Designing a minibinder for a bacterial BLUF domain-containing protein

The target, a bacterial BLUF domain-containing protein: MFLVRLIYASTVGESFKPSDIESILYSARKNNKQQGITGMLCFNSRYFLQCLEGSRSAVNDCFSKIQTDTRHKSIMLLSYTEIAHRAFSSWEMGYVSEQAITKRSVLQFSTKDAFDPYSMLGDSALSLLADFRQLAE

The starting binder: QLLFVVDINDPQGIAMARAAEEAYLEGLSADEIIERLRRKFPSPEGQAKIDRVADRLRRGEAVNLSAPR

All structures and effects on binding described here are computational predictions, not measurements.

Q: How does the starting binder respond to Leu3→Val, Leu25→Asn and Gly60→Gln?

A: The mutant underperforms by a wide margin in silico, so the start remains the working design. Binder Leu3 normally rests against target Cys42, Asn44, Phe109, Phe115 and Phe132, binder Leu25 meets target Pro18, and binder Gly60 grazes target Ser110. Losing hydrophobic contact may hurt, but the mutant cannot be placed reliably and no mutation can be singled out.

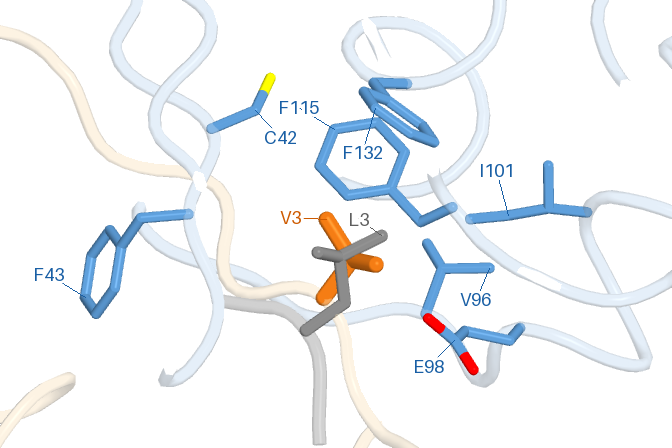
Binder Leu3→Val, with the old side chain gray, the new one orange, and target residues including Cys42, Phe115 and Phe132 blue. Only one of the repeated predictions is pictured each time, with dashes for its possible hydrogen bonds; a bond that most other predictions lack is treated as absent in the text.

Q: What comes of combining Ala15→Lys, Ala62→Leu and Ala67→Phe?

A: This mutant underperforms heavily and is dropped. Of these binder alanines, only Ala62 makes substantial contact, with target Phe132. Larger side chains might crowd the interface or disturb the fold, but there is no dependable pose to check.

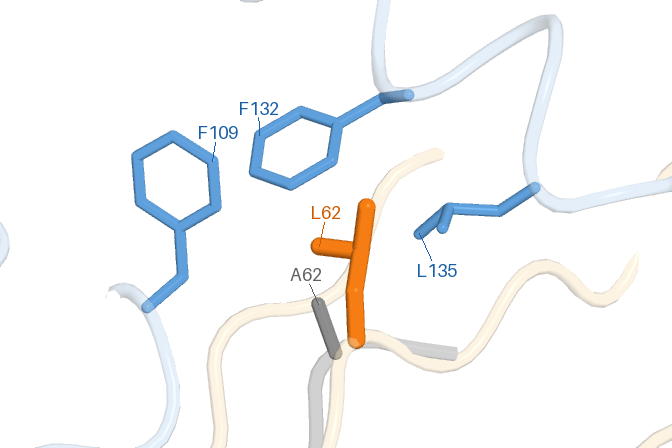
Binder Ala62→Leu, overlaid on the earlier pose, near target Phe109, Phe132 and Leu135.

Q: What does Lys49→Arg do in the binder's third helix?

A: It outperforms the working design in silico and is kept. Neither side chain touches the target steadily, so the effect is presumably indirect. Elsewhere, binder Arg52 gains contact with target Ala136 and binder Arg69 reaches target Ser89 and Ser90, while binder Glu21 leaves target Ser45.

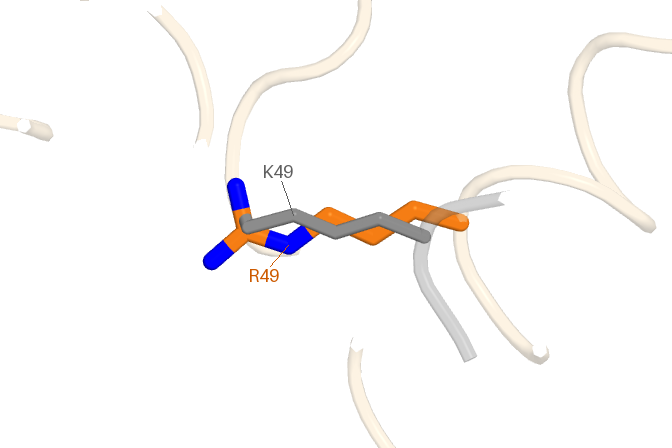
Binder Lys49→Arg, with no target residue close enough to draw.

Q: And Arg56→Ala, in the same helix?

A: The mutant underperforms, so arginine stays. Binder Arg56 lies against target Leu135, a contact alanine loses. The hydrocarbon stretch of arginine probably supplies useful nonpolar packing here.

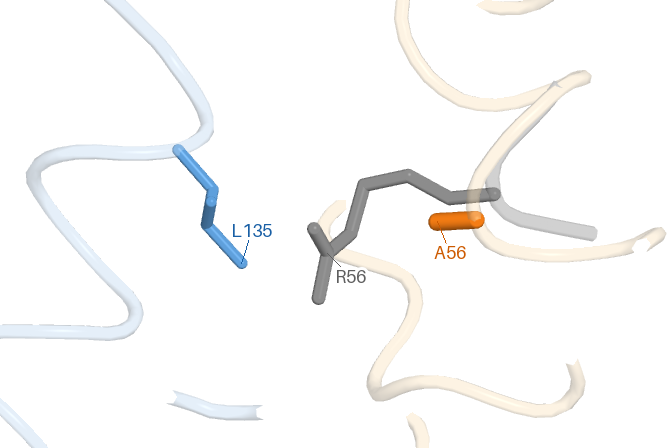
Binder Arg56→Ala beside target Leu135.

Q: How does Arg18→Ala fare in the binder's first helix?

A: It outperforms in silico and joins the working design. Arginine touches target Pro18, Ser19 and Glu22, forming a salt bridge with the glutamate, whereas alanine touches only Pro18. The bridge may not repay the cost of desolvating and immobilizing a long side chain, and alanine suits a helix well.

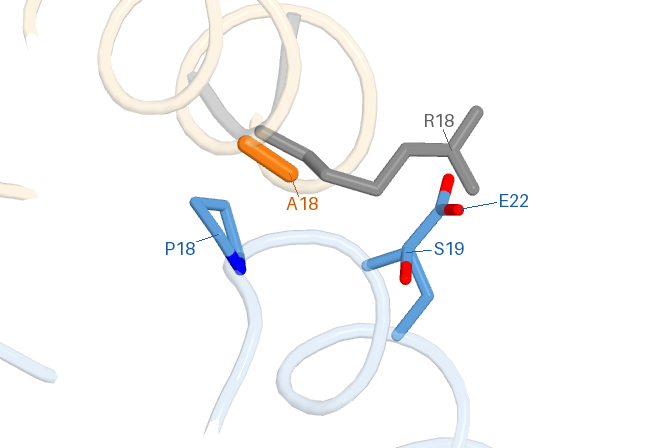
Binder Arg18→Ala with target Pro18, Ser19 and Glu22.

Q: What happens with Leu25→Pro, farther along that helix?

A: It underperforms severely and is discarded. Binder Leu25 now contacts target Pro18 and Ser45, and proline holds neither, although binder Glu21 picks up Ser45. Lacking a backbone amide hydrogen, proline may also distort the helix.

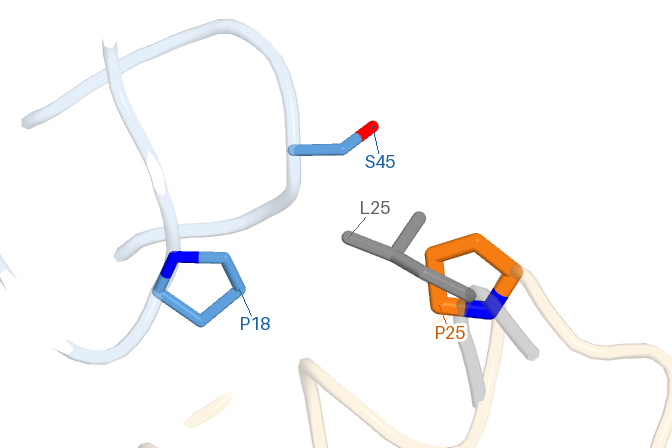
Binder Leu25→Pro near target Pro18 and Ser45.

Q: What about Leu3→Ile, Glu21→Pro and Arg52→Glu together?

A: In silico they underperform by far, and none is kept. Before mutation, binder Leu3 sits among target Cys42, Asn44, Phe115 and Phe132, binder Glu21 meets target Pro18 and Phe43, and binder Arg52 meets target Ala136. Afterward, no trustworthy pose emerges. A proline within a helix and a charge reversal are both plausible causes.

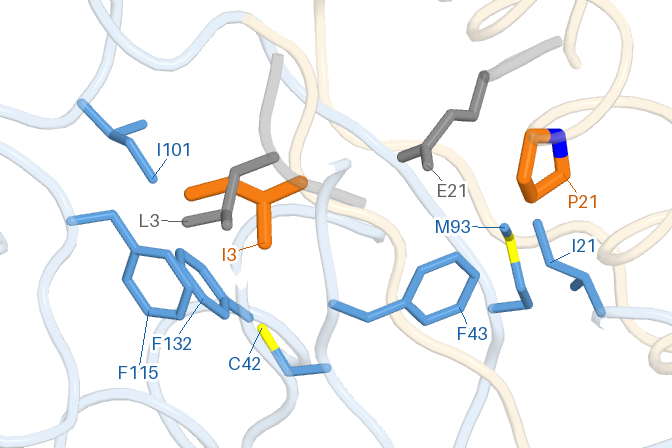
Binder Leu3→Ile and Glu21→Pro, with target residues including Ile21, Phe43 and Phe132.

Q: What does Leu3→Ile do alone?

A: It performs about level with the working design, which keeps leucine. Isoleucine retains target Phe115 and Phe132 but loses Cys42 and Asn44, suggesting that the aromatic contacts matter more. The previous mutant's decline therefore probably involves its other mutations.

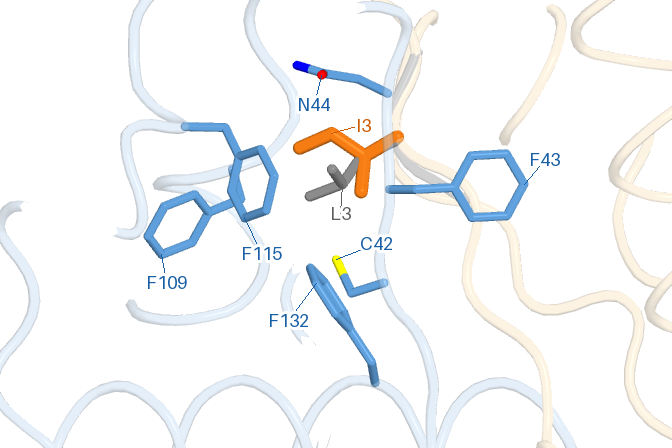
Binder Leu3→Ile among target Cys42, Asn44, Phe115 and Phe132.

Q: How do Ile8→Gln, Ala17→Asn and Arg52→Phe work out?

A: The trio greatly underperforms and is set aside. Binder Ile8 ordinarily lies along target Thr38, Gly39 and Met40, binder Ala17 against target Phe43, and binder Arg52 against target Ala136. Polar amides may suit the first two sites poorly, though the mutant's uncertain placement leaves the cause open.

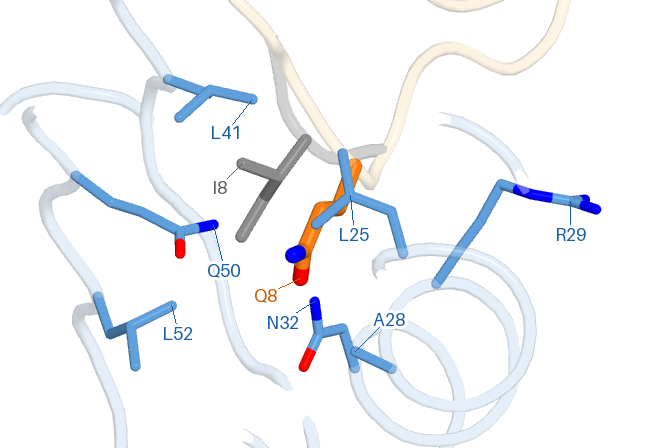
Binder Ile8→Gln, overlaid on the earlier pose, near target Leu25, Leu41, Gln50 and Leu52.

Q: What follows from Leu2→Met, Phe4→Trp and Asn9→Thr?

A: This mutant outperforms in silico and becomes the working design. Binder Met2, like leucine, only brushes target Phe43 and Asn44. Binder Trp4 preserves the packing and backbone hydrogen bond with target Phe43 while offering a larger ring. Binder Thr9 trades a hydrogen bond to the backbone of target Ile37 for contact with target Thr38, and neighboring binder Ile8 gains target Leu41. Closer packing may explain the gain, but the credit belongs to the set.

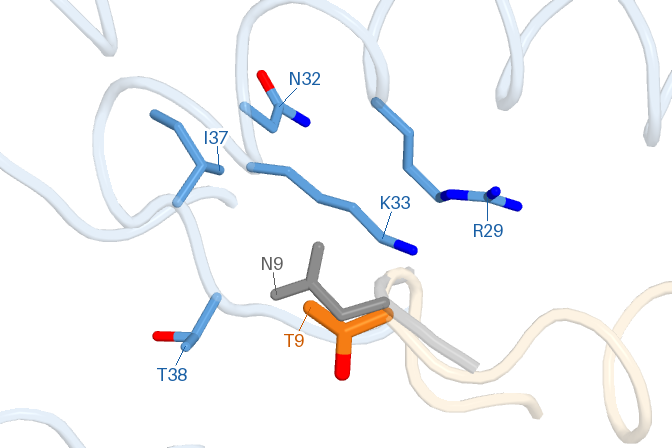
Binder Asn9→Thr near target Asn32, Ile37 and Thr38.

Q: What is the effect of Ala18→Trp?

A: Tryptophan underperforms alanine, which stays. The ring reaches target Ile21 and Glu22, but binder Ile14 loses target Glu22 and binder Glu21 loses target Pro18. Together with the arginine result, this suggests that a small side chain fits best here.

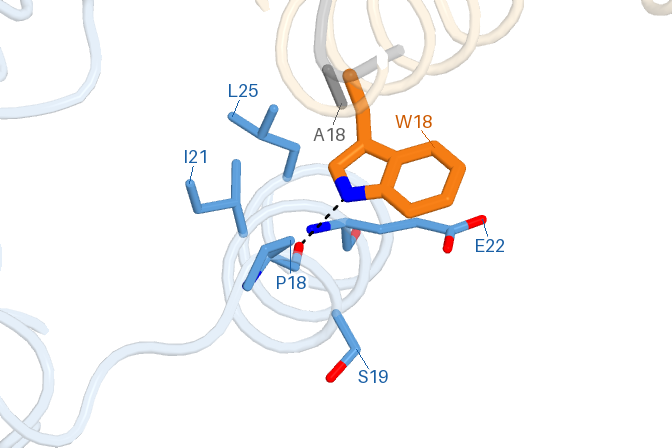
Binder Ala18→Trp beside target Pro18, Ile21 and Glu22.

Q: Where do Asp7→Arg, Ala17→Asn and Ser66→Gln lead?

A: The mutant underperforms sharply in silico and is not carried forward. Its pose is unresolved. Binder Asp7 and Ser66 normally just skim the target, while binder Ala17 rests on target Phe43. Both mutants containing Ala17→Asn fare badly, which casts suspicion on it without isolating it.

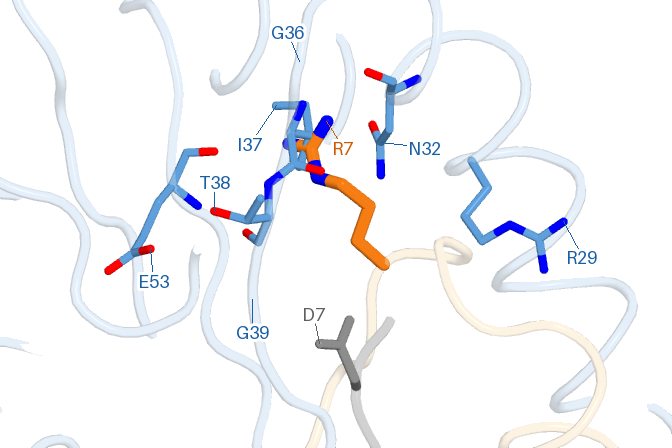
Binder Asp7→Arg, overlaid on the earlier pose, near target Arg29, Thr38, Gly39 and Glu53.

Q: How does the binder take Leu25→Phe, Ala62→Gln and Asn64→Tyr?

A: It underperforms by a large margin, leaving the working design unchanged. The binder shifts: its residue 25 moves from target Pro18 to Ser45, its residue 62 moves from target Phe132 to Val96, and its residue 64 loses a hydrogen bond to the backbone of target Phe132. The added bulk may be incompatible with the earlier fit.

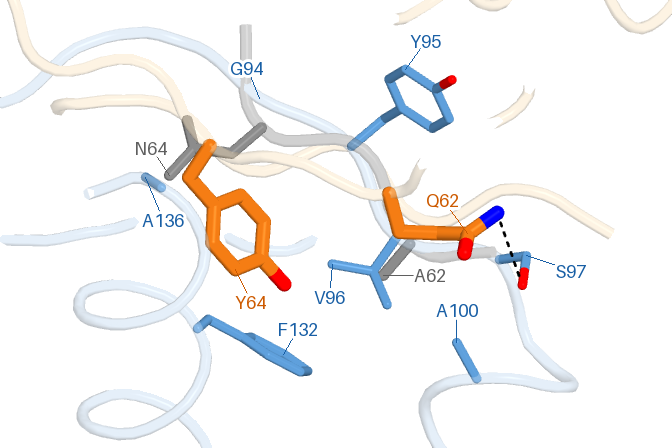
Binder Asn64→Tyr and Ala62→Gln, with target Gly94, Val96, Phe132 and Ala136.

Q: What does Ile8→Phe do in the loop after the binder's strand?

A: Phenylalanine underperforms drastically, so isoleucine remains. The backbone hydrogen bond with target Gly39 survives, and the ring reaches target Leu25, Arg29, Ile37 and Leu52 while giving up Thr38, Met40 and Leu41. Isoleucine's branched shape appears to matter more than these new contacts.

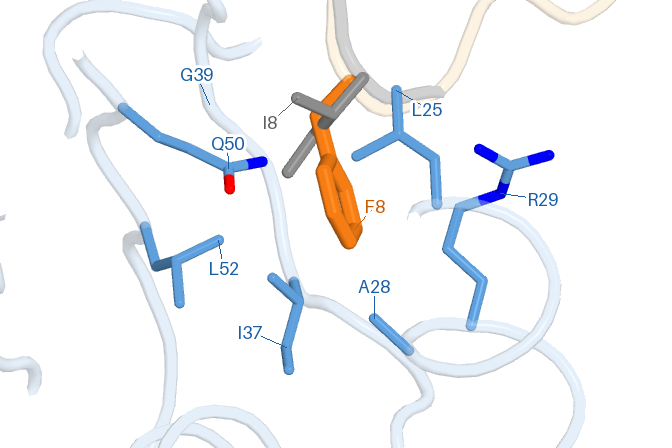
Binder Ile8→Phe among target Leu25, Arg29, Ile37, Gly39 and Leu52.

Q: What about Val6→Gly, within the strand?

A: It strongly underperforms in silico and is rejected. Glycine keeps the backbone hydrogen bond with target Leu41 but loses the packing against it, and the binder changes position. Valine probably both anchors the strand and favors its extended shape.

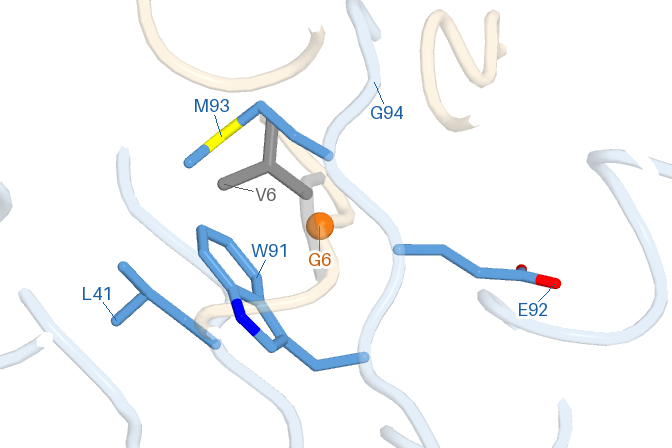
Binder Val6→Gly with target Leu41, Trp91 and Met93.

Q: How does Glu21→Gln compare in the first helix?

A: It roughly matches the working design, and glutamate is retained. Glutamine still touches target Pro18 and Phe43 but loses the packing and hydrogen bond with target Ser45. Neither that link nor the negative charge seems essential.

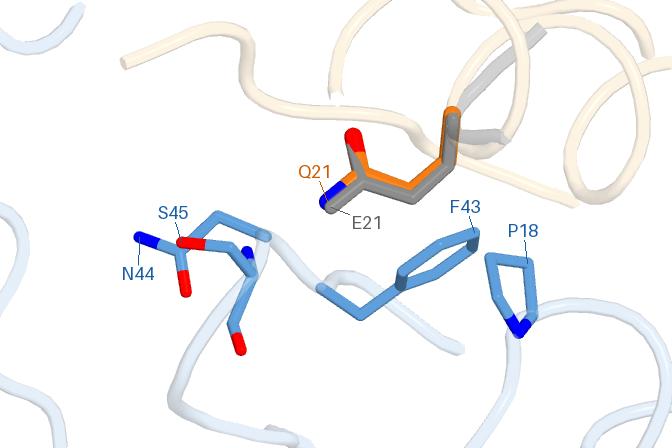
Binder Glu21→Gln near target Pro18, Phe43 and Ser45.

The best design overall carries Leu2→Met, Phe4→Trp, Asn9→Thr, Arg18→Ala and Lys49→Arg, and far outperforms the start in silico, with a confidently predicted interface.

Its sequence: QMLWVVDITDPQGIAMAAAAEEAYLEGLSADEIIERLRRKFPSPEGQARIDRVADRLRRGEAVNLSAPR

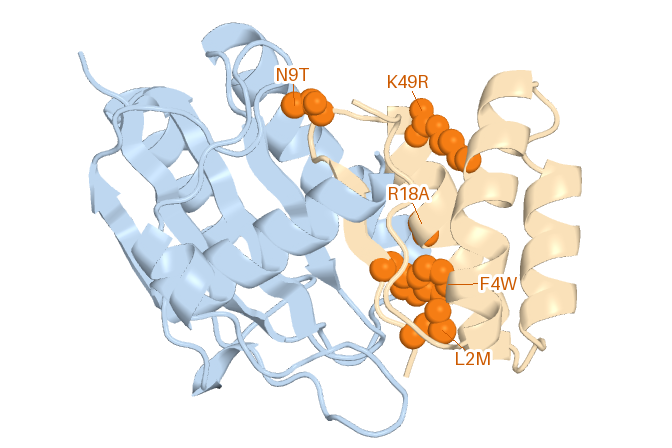
The final complex, with the target pale blue, the binder pale orange, and side chains that differ from the start as orange spheres.

For this target, the predictions favor a binder whose backbone at positions 4, 6 and 8 pairs with target Phe43, Leu41 and Gly39. Hydrophobic side chains support that pairing: an aromatic ring at binder position 4, valine at 6 and isoleucine at 8, with leucine or isoleucine at 3 facing target Phe115 and Phe132. Binder Met2, Trp4 and Thr9 are favored as a group.

Along the binder's first helix, the predictions prefer alanine at 18 and possibly 17, glutamate or glutamine at 21, and leucine at 25 against target Pro18. They also favor binder Arg56 reaching target Leu135 and, apparently indirectly, binder Arg49. They argue against glycine at binder position 6, phenylalanine at 8, bulk at 18 and proline in the first helix. Less certainly, because those mutations come only in combinations, they discourage enlarging binder Ala62 and Asn64 beside target Phe132.